The target is a thiol-disulfide isomerase/thioredoxin from Spirochaetota.

Target sequence: MNSFHEFDNLEDVKEFIKSGRMRLVYLSRPACGVCSAIKIKVLEIIGKYPELEGTYVNMDIIPESAGEFSIFTIPGIILYIDGKESIREARYVSIEQLEAQIDRFYHMIFD

Starting minibinder: DIFIRKLKEALLSILDDIEDFLFYLFRQFKKRTKHGEDDEERDRVERIFIAIFAIIRIFRHIINYILQ

The two are predicted to dock like this:
Amino acid sequence: MNSFHEFDNLEDVKEFIKSGRMRLVYLSRPACGVCSAIKIKVLEIIGKYPELEGTYVNMDIIPESAGEFSIFTIPGIILYIDGKESIREARYVSIEQLEAQIDRFYHMIFD
Amino acid sequence: DIFIRKLKEALLSILDDIEDFLFYLFRQFKKRTKHGEDDEERDRVERIFIAIFAIIRIFRHIINYILQ
């Protein structure tokens, strides 16, 4: 996977979360400078796991996403497995810890 | 406050230990039921473990909210 999926409405984001067994939601705003560096690193992680797909949610385009996902500090990262939230990180994201958690769940599901 | 922080750390550590044990148990289950054997039973057990991990995430959220 070389880029995030992007949607312009909340319903399509929710359908994406249901579209596969393991889905990641990355929430930020364009004005967040540090979010861009973290976004790149998260995309690199996603690329290591063929069955994992991710979406970038621009909270300026979908402002109701903050309440829907209960993300009030950015960047927000949520991993869904079979539609259930299994990882949640916000603001100070440890890339190493995030990758380790993703790896554990990925191999639990996909061997 | 030091007492509240210590309590929070202890509770989250217990949940971490439970999670580690569940991953271990699931790994042992998969070893005993090699791929291709009882696929429906394995899928059911997998779904149960996913649900338990999701419940543990809810408890983490509650602990972090109450003892912040």

All structures and outcomes here come from a structural model, so they are plausible predictions that no experiment has checked.

The first candidate carries K30Y in the binder's first helix, where the lysine only grazes the target's H107, M108 and D111. It ranks far worse than its parent, the starting design. The model cannot place it reliably, and the lysine's faint contacts do not explain so large a loss.

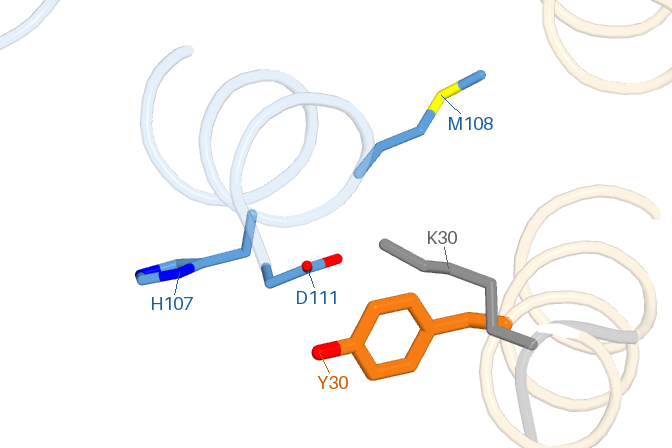
K30Y laid onto the parent's pose near H107, M108 and D111, with the old side chain gray, the new one orange and target residues blue. Here and below, any dashes link polar atoms that lie close in one sampled model; only those that persist from model to model count as bonds in the text.

F23W changes a first-helix phenylalanine that rests against the target's R104, F105 and M108. Predicted binding is much weaker, with no dependable arrangement of the two chains. The larger indole may not fit the space against this target helix.

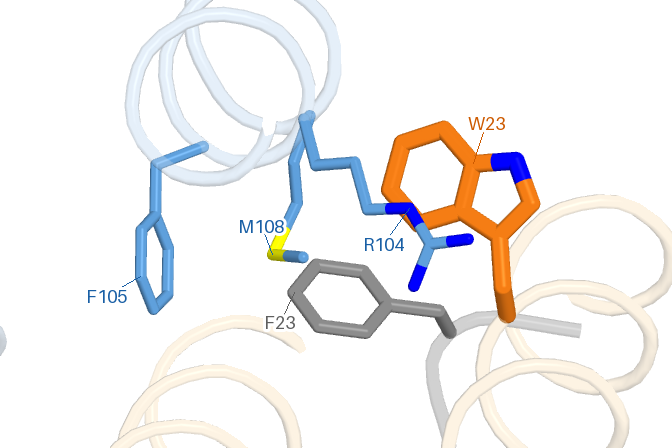
F23W beside the target's R104, F105 and M108.

In the second helix, E46K reverses the charge of a glutamate that forms a salt bridge with the target's R21 and touches I109. This candidate ranks better and becomes the parent. The lysine keeps the I109 contact and hydrogen bonds to that residue's backbone, while the binder's D43 takes over the pairing with R21 and its H61 bonds to the target's E85. Together these gains probably outweigh having a positive charge near R21.

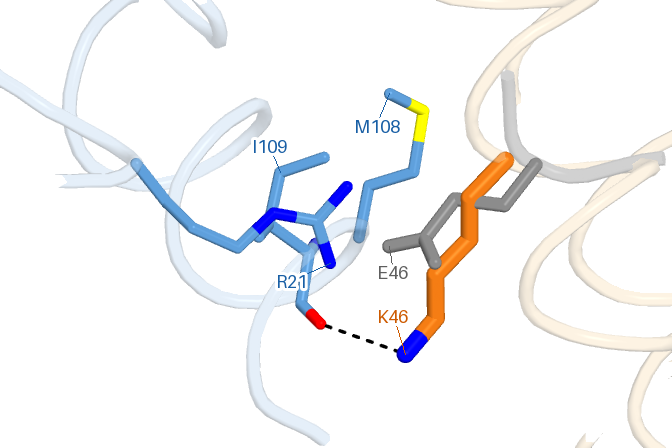
E46K with the target's R21, M108 and I109.

F53Y adds a hydroxyl to a second-helix ring that lies on the target's F105 and M108. The candidate ranks far worse, and its placement is uncertain. Burying a hydroxyl without a partner is costly, which may be the trouble on this nonpolar patch.

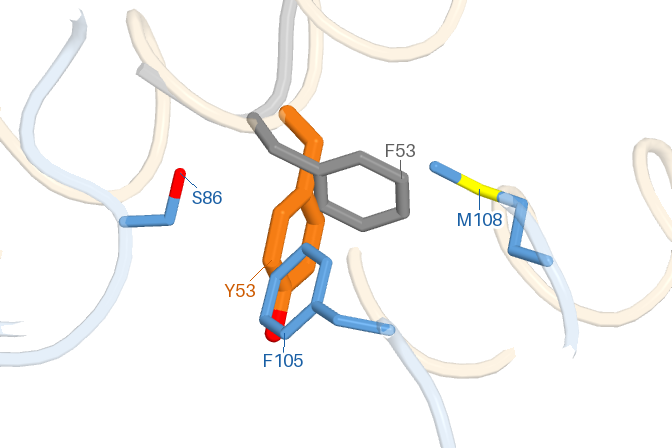
F53Y laid onto the parent's pose, with the target's S86, F105 and M108.

K46R replaces the lysine that sits near the target's R21 and bonds to the I109 backbone. Predicted binding is weaker. Arginine reaches the backbones of both M108 and I109, so an extra hydrogen bond is no guarantee of improvement. Its bulkier charged group may be harder to accommodate beside R21, and the binder's R27 also ends up near the like-charged R104.

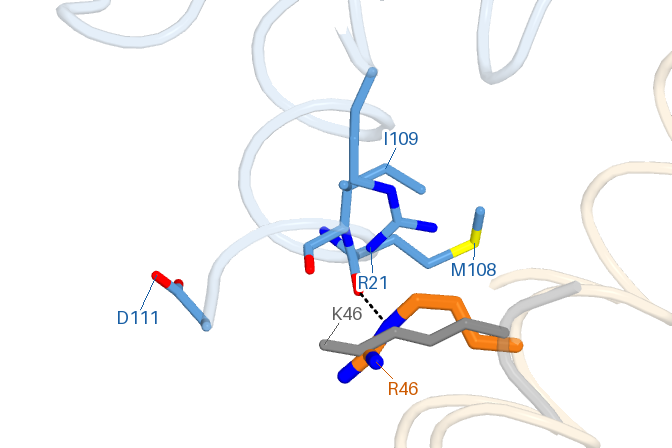
K46R among the target's R21, M108, I109 and D111.

K46I instead swaps that lysine, with its bond to I109, for a branched nonpolar residue. It ranks worse than the parent. Isoleucine still touches I109 but cannot make the side-chain hydrogen bond, and the binder's I50 moves from I109 toward F105 and M108. The position seems to suit a slender, flexible donor.

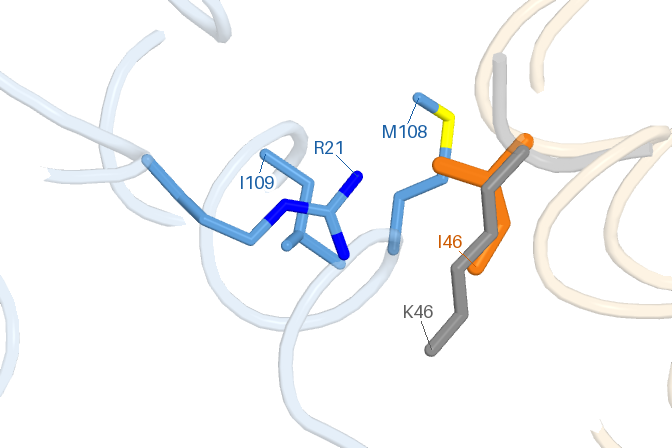
K46I with the target's R21, M108 and I109.

One helical turn along, I50A shortens a side chain nestled against the target's I81, K84 and I109. The candidate is predicted to bind far more weakly, and the model settles on no trustworthy complex. Alanine likely leaves a gap between the target's strand and helix.

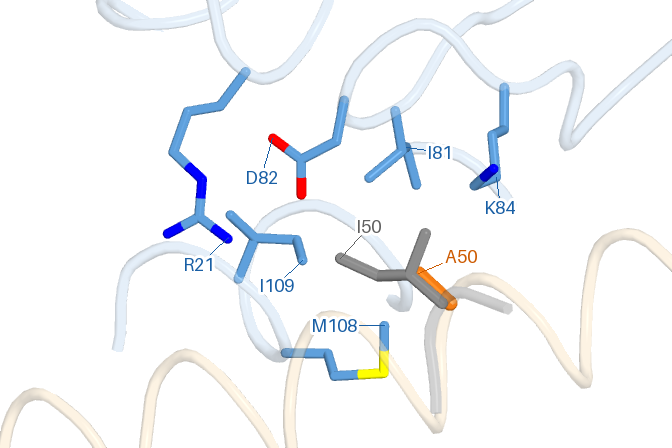
I50A facing the target's I81, K84 and I109.

I50W puts tryptophan into the same space between I81, K84 and I109. This too ranks far worse, without a reliable binding geometry. With both smaller and larger residues losing, the site appears to need roughly the volume of isoleucine.

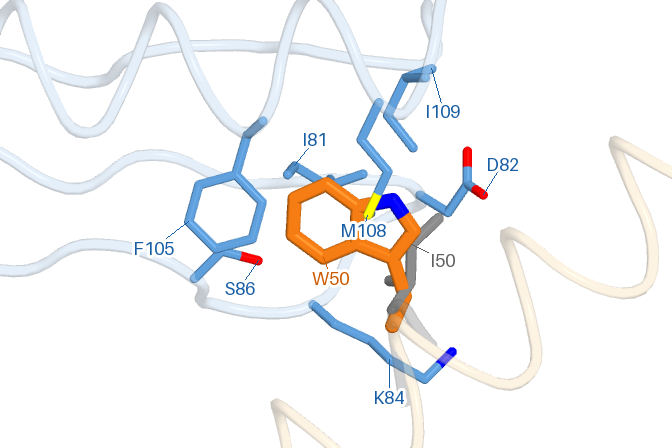
I50W laid onto the parent's pose near the target's I81, K84, F105 and I109.

A54Q lengthens a second-helix alanine that sits against the target's K84. Predicted binding is much weaker. Glutamine keeps that contact and bonds to the I81 backbone, but the binder's D43 loses R21 and its I50 trades I109 for M108. Making room for the longer side chain may displace the helix.

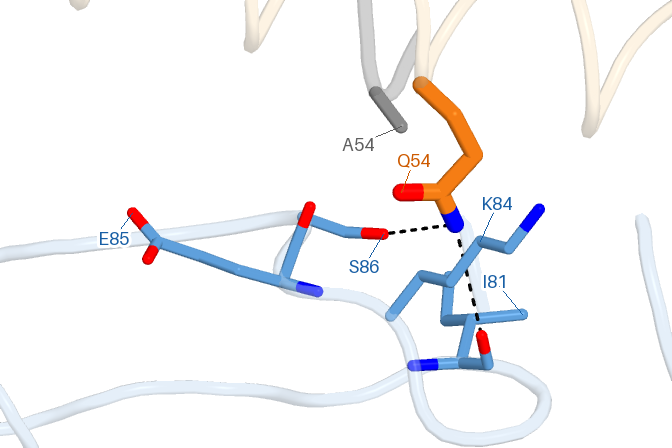
A54Q beside the target's I81, K84, E85 and S86.

F53L exchanges the ring lying on the target's F105 and M108 for an aliphatic side chain. It ranks far worse, and the model is unsure where the binder sits. Taken with the tyrosine result, this suggests that the patch favors a flat ring with no polar group.

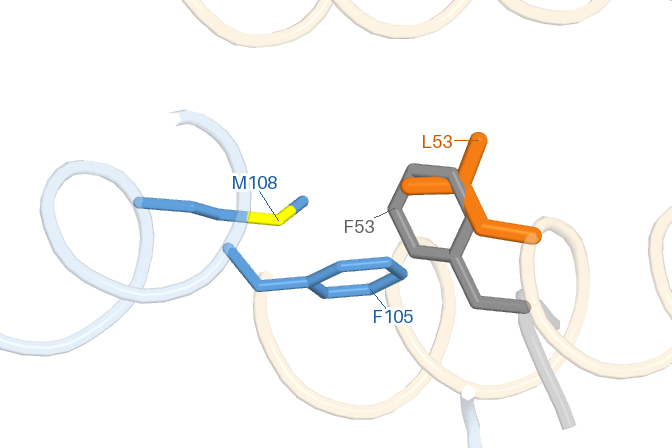
F53L with the target's F105 and M108.

A54G removes the methyl group that touches the target's K84. The candidate is predicted to bind much more weakly. Glycine loses that contact, merely brushes E85, and tends to destabilize helices. Alanine probably offers some packing without the bulk of glutamine.

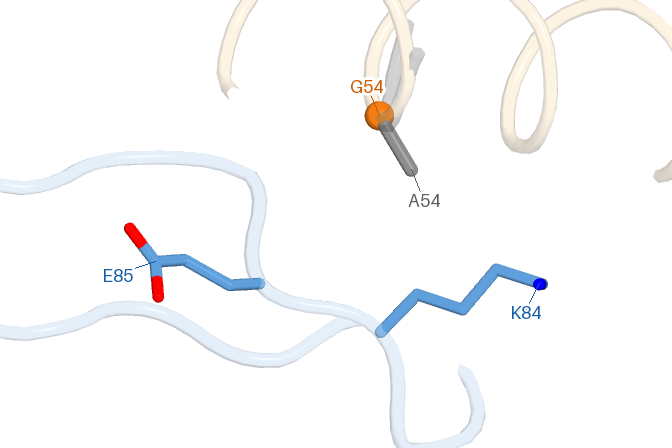
A54G near the target's K84 and E85.

F23K puts a charge in place of the ring against the target's R104, F105 and M108. The ranking falls sharply, and no credible docking emerges. Lysine likely covers the nonpolar surface poorly and may be repelled by R104. Given the tryptophan result, both shape and chemistry seem to matter here.

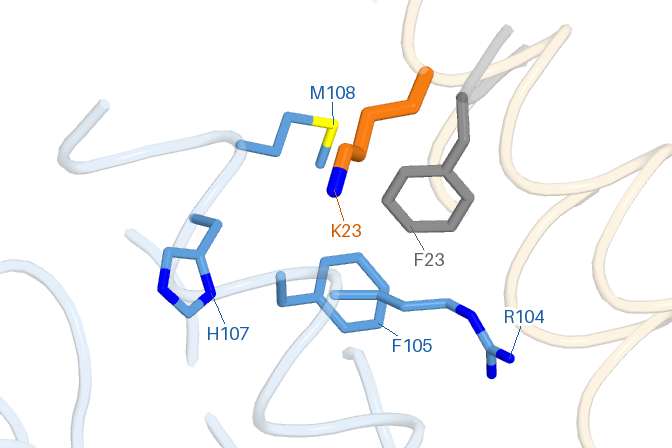
F23K beside the target's R104, F105, H107 and M108.

R57N shortens a second-helix arginine that lies along the target's E85 and I87 and bonds to the S86 backbone. Predicted binding is stronger, and this candidate becomes the parent. Asparagine hydrogen bonds to both the backbone and side chain of E85 while fitting against E85, S86 and I87, although the binder's H61 gives up its bond to E85. A compact amide, able to donate and accept hydrogen bonds, seems well matched to this strand.

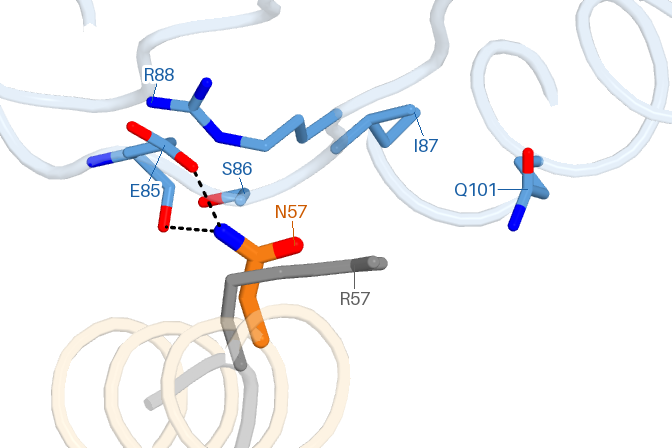
R57N with the target's E85, S86, I87, R88 and Q101.

F26Y adds a hydroxyl to the first-helix ring that rests on the target's M108. It ranks far worse, and the modelled complex is doubtful. The added group may crowd the interface or lack a partner, though that one contact does not settle the cause.

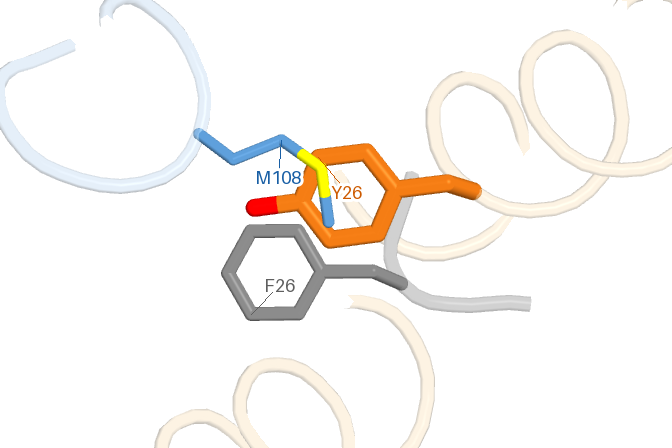
F26Y next to the target's M108.

E19D trims a first-helix glutamate that is only just in reach of the target's R104. The candidate is predicted to bind far more weakly. Aspartate forms a salt bridge with R104 and a backbone hydrogen bond to it, but the whole binder shifts. Its F23 leaves F105 and M108 and its D43 leaves R21, losses that new contacts from K46, I50 and A54 apparently cannot repay.

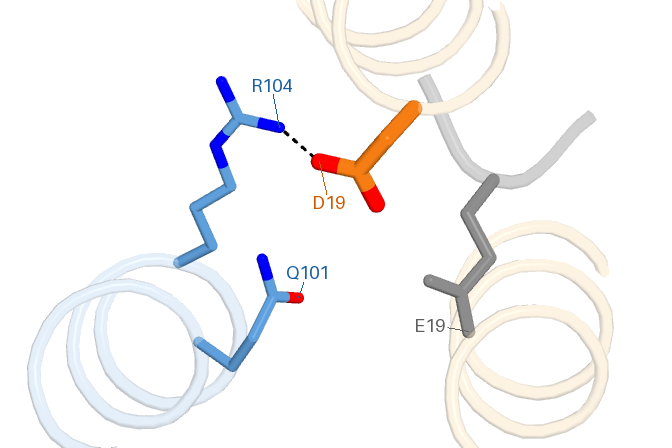
E19D with the target's Q101 and R104.

N57F replaces the asparagine that bonds to the target's E85 and fits against S86 and I87. Predicted binding drops steeply. The ring spans E85 through R88 but makes neither hydrogen bond, while the binder's I50 loses I109 and its H61 loses R88. As the comparison with arginine also suggests, a short polar residue seems to fit here better than a large one.

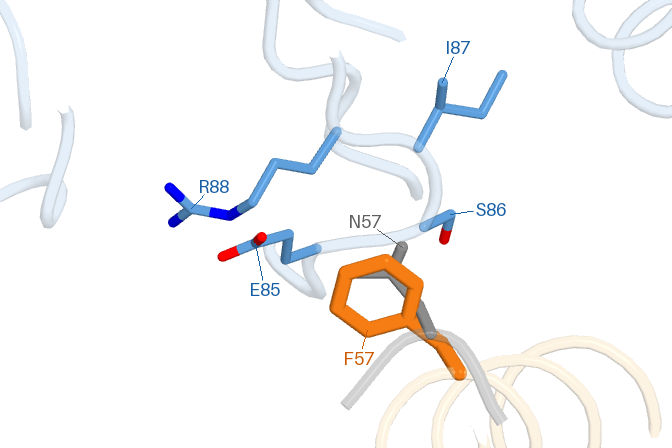
N57F along the target's E85, S86, I87 and R88.

D43E lengthens the second-helix aspartate that pairs with the target's R21. This candidate ranks better, and the mutation is kept. Glutamate retains the salt bridge while coming near the target's negatively charged D82. Its extra reach may improve the geometry with R21, but the contacts alone do not account for the gain.

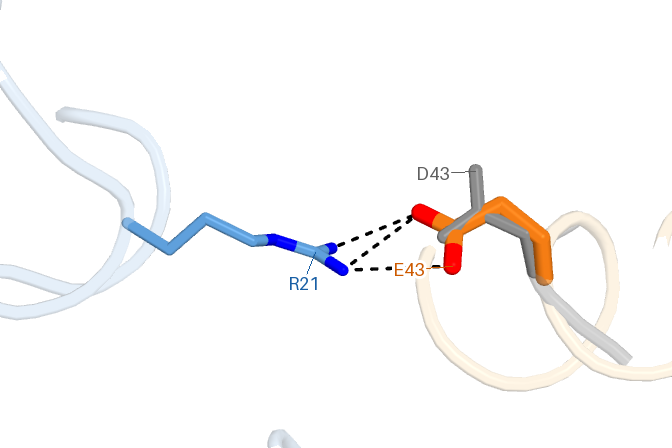
D43E with the target's R21.

The best design combines D43E, E46K and R57N. It ranks far better than the starting design, and the model is confident of its interface.

Final sequence: DIFIRKLKEALLSILDDIEDFLFYLFRQFKKRTKHGEDDEERERVKRIFIAIFAIINIFRHIINYILQ

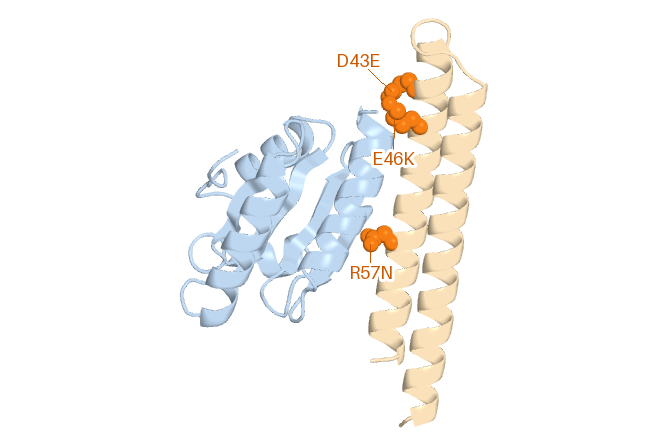
The final complex, with the target pale blue, the binder pale orange and the side chains that differ from the start as orange spheres.

For this target, the predictions favor a closely fitted nonpolar core. The binder's F23, F26 and F53 cover the target's M108, with F23 and F53 also on F105, and phenylalanine beats every alternative tried at all three. Position 50 favors a medium-sized nonpolar residue between I81 and I109, and position 54 a small alanine against K84.

Around that core, the predictions favor polar residues of the right length: glutamate at 43 for the target's R21, lysine at 46 for the I109 backbone, and asparagine at 57 for E85. The binder's K30, which bonds to the D111 backbone in the final model, and E19 are preferred to their tested replacements. D20 pairs with the target's R104 and H61 touches R88, though neither was varied.

The modelled results argue against adding hydroxyls or charge to the core rings, resizing the core residues, and placing bulk at 57. They also warn against accepting a new hydrogen bond or salt bridge when it costs the packing on F105, M108 or I109.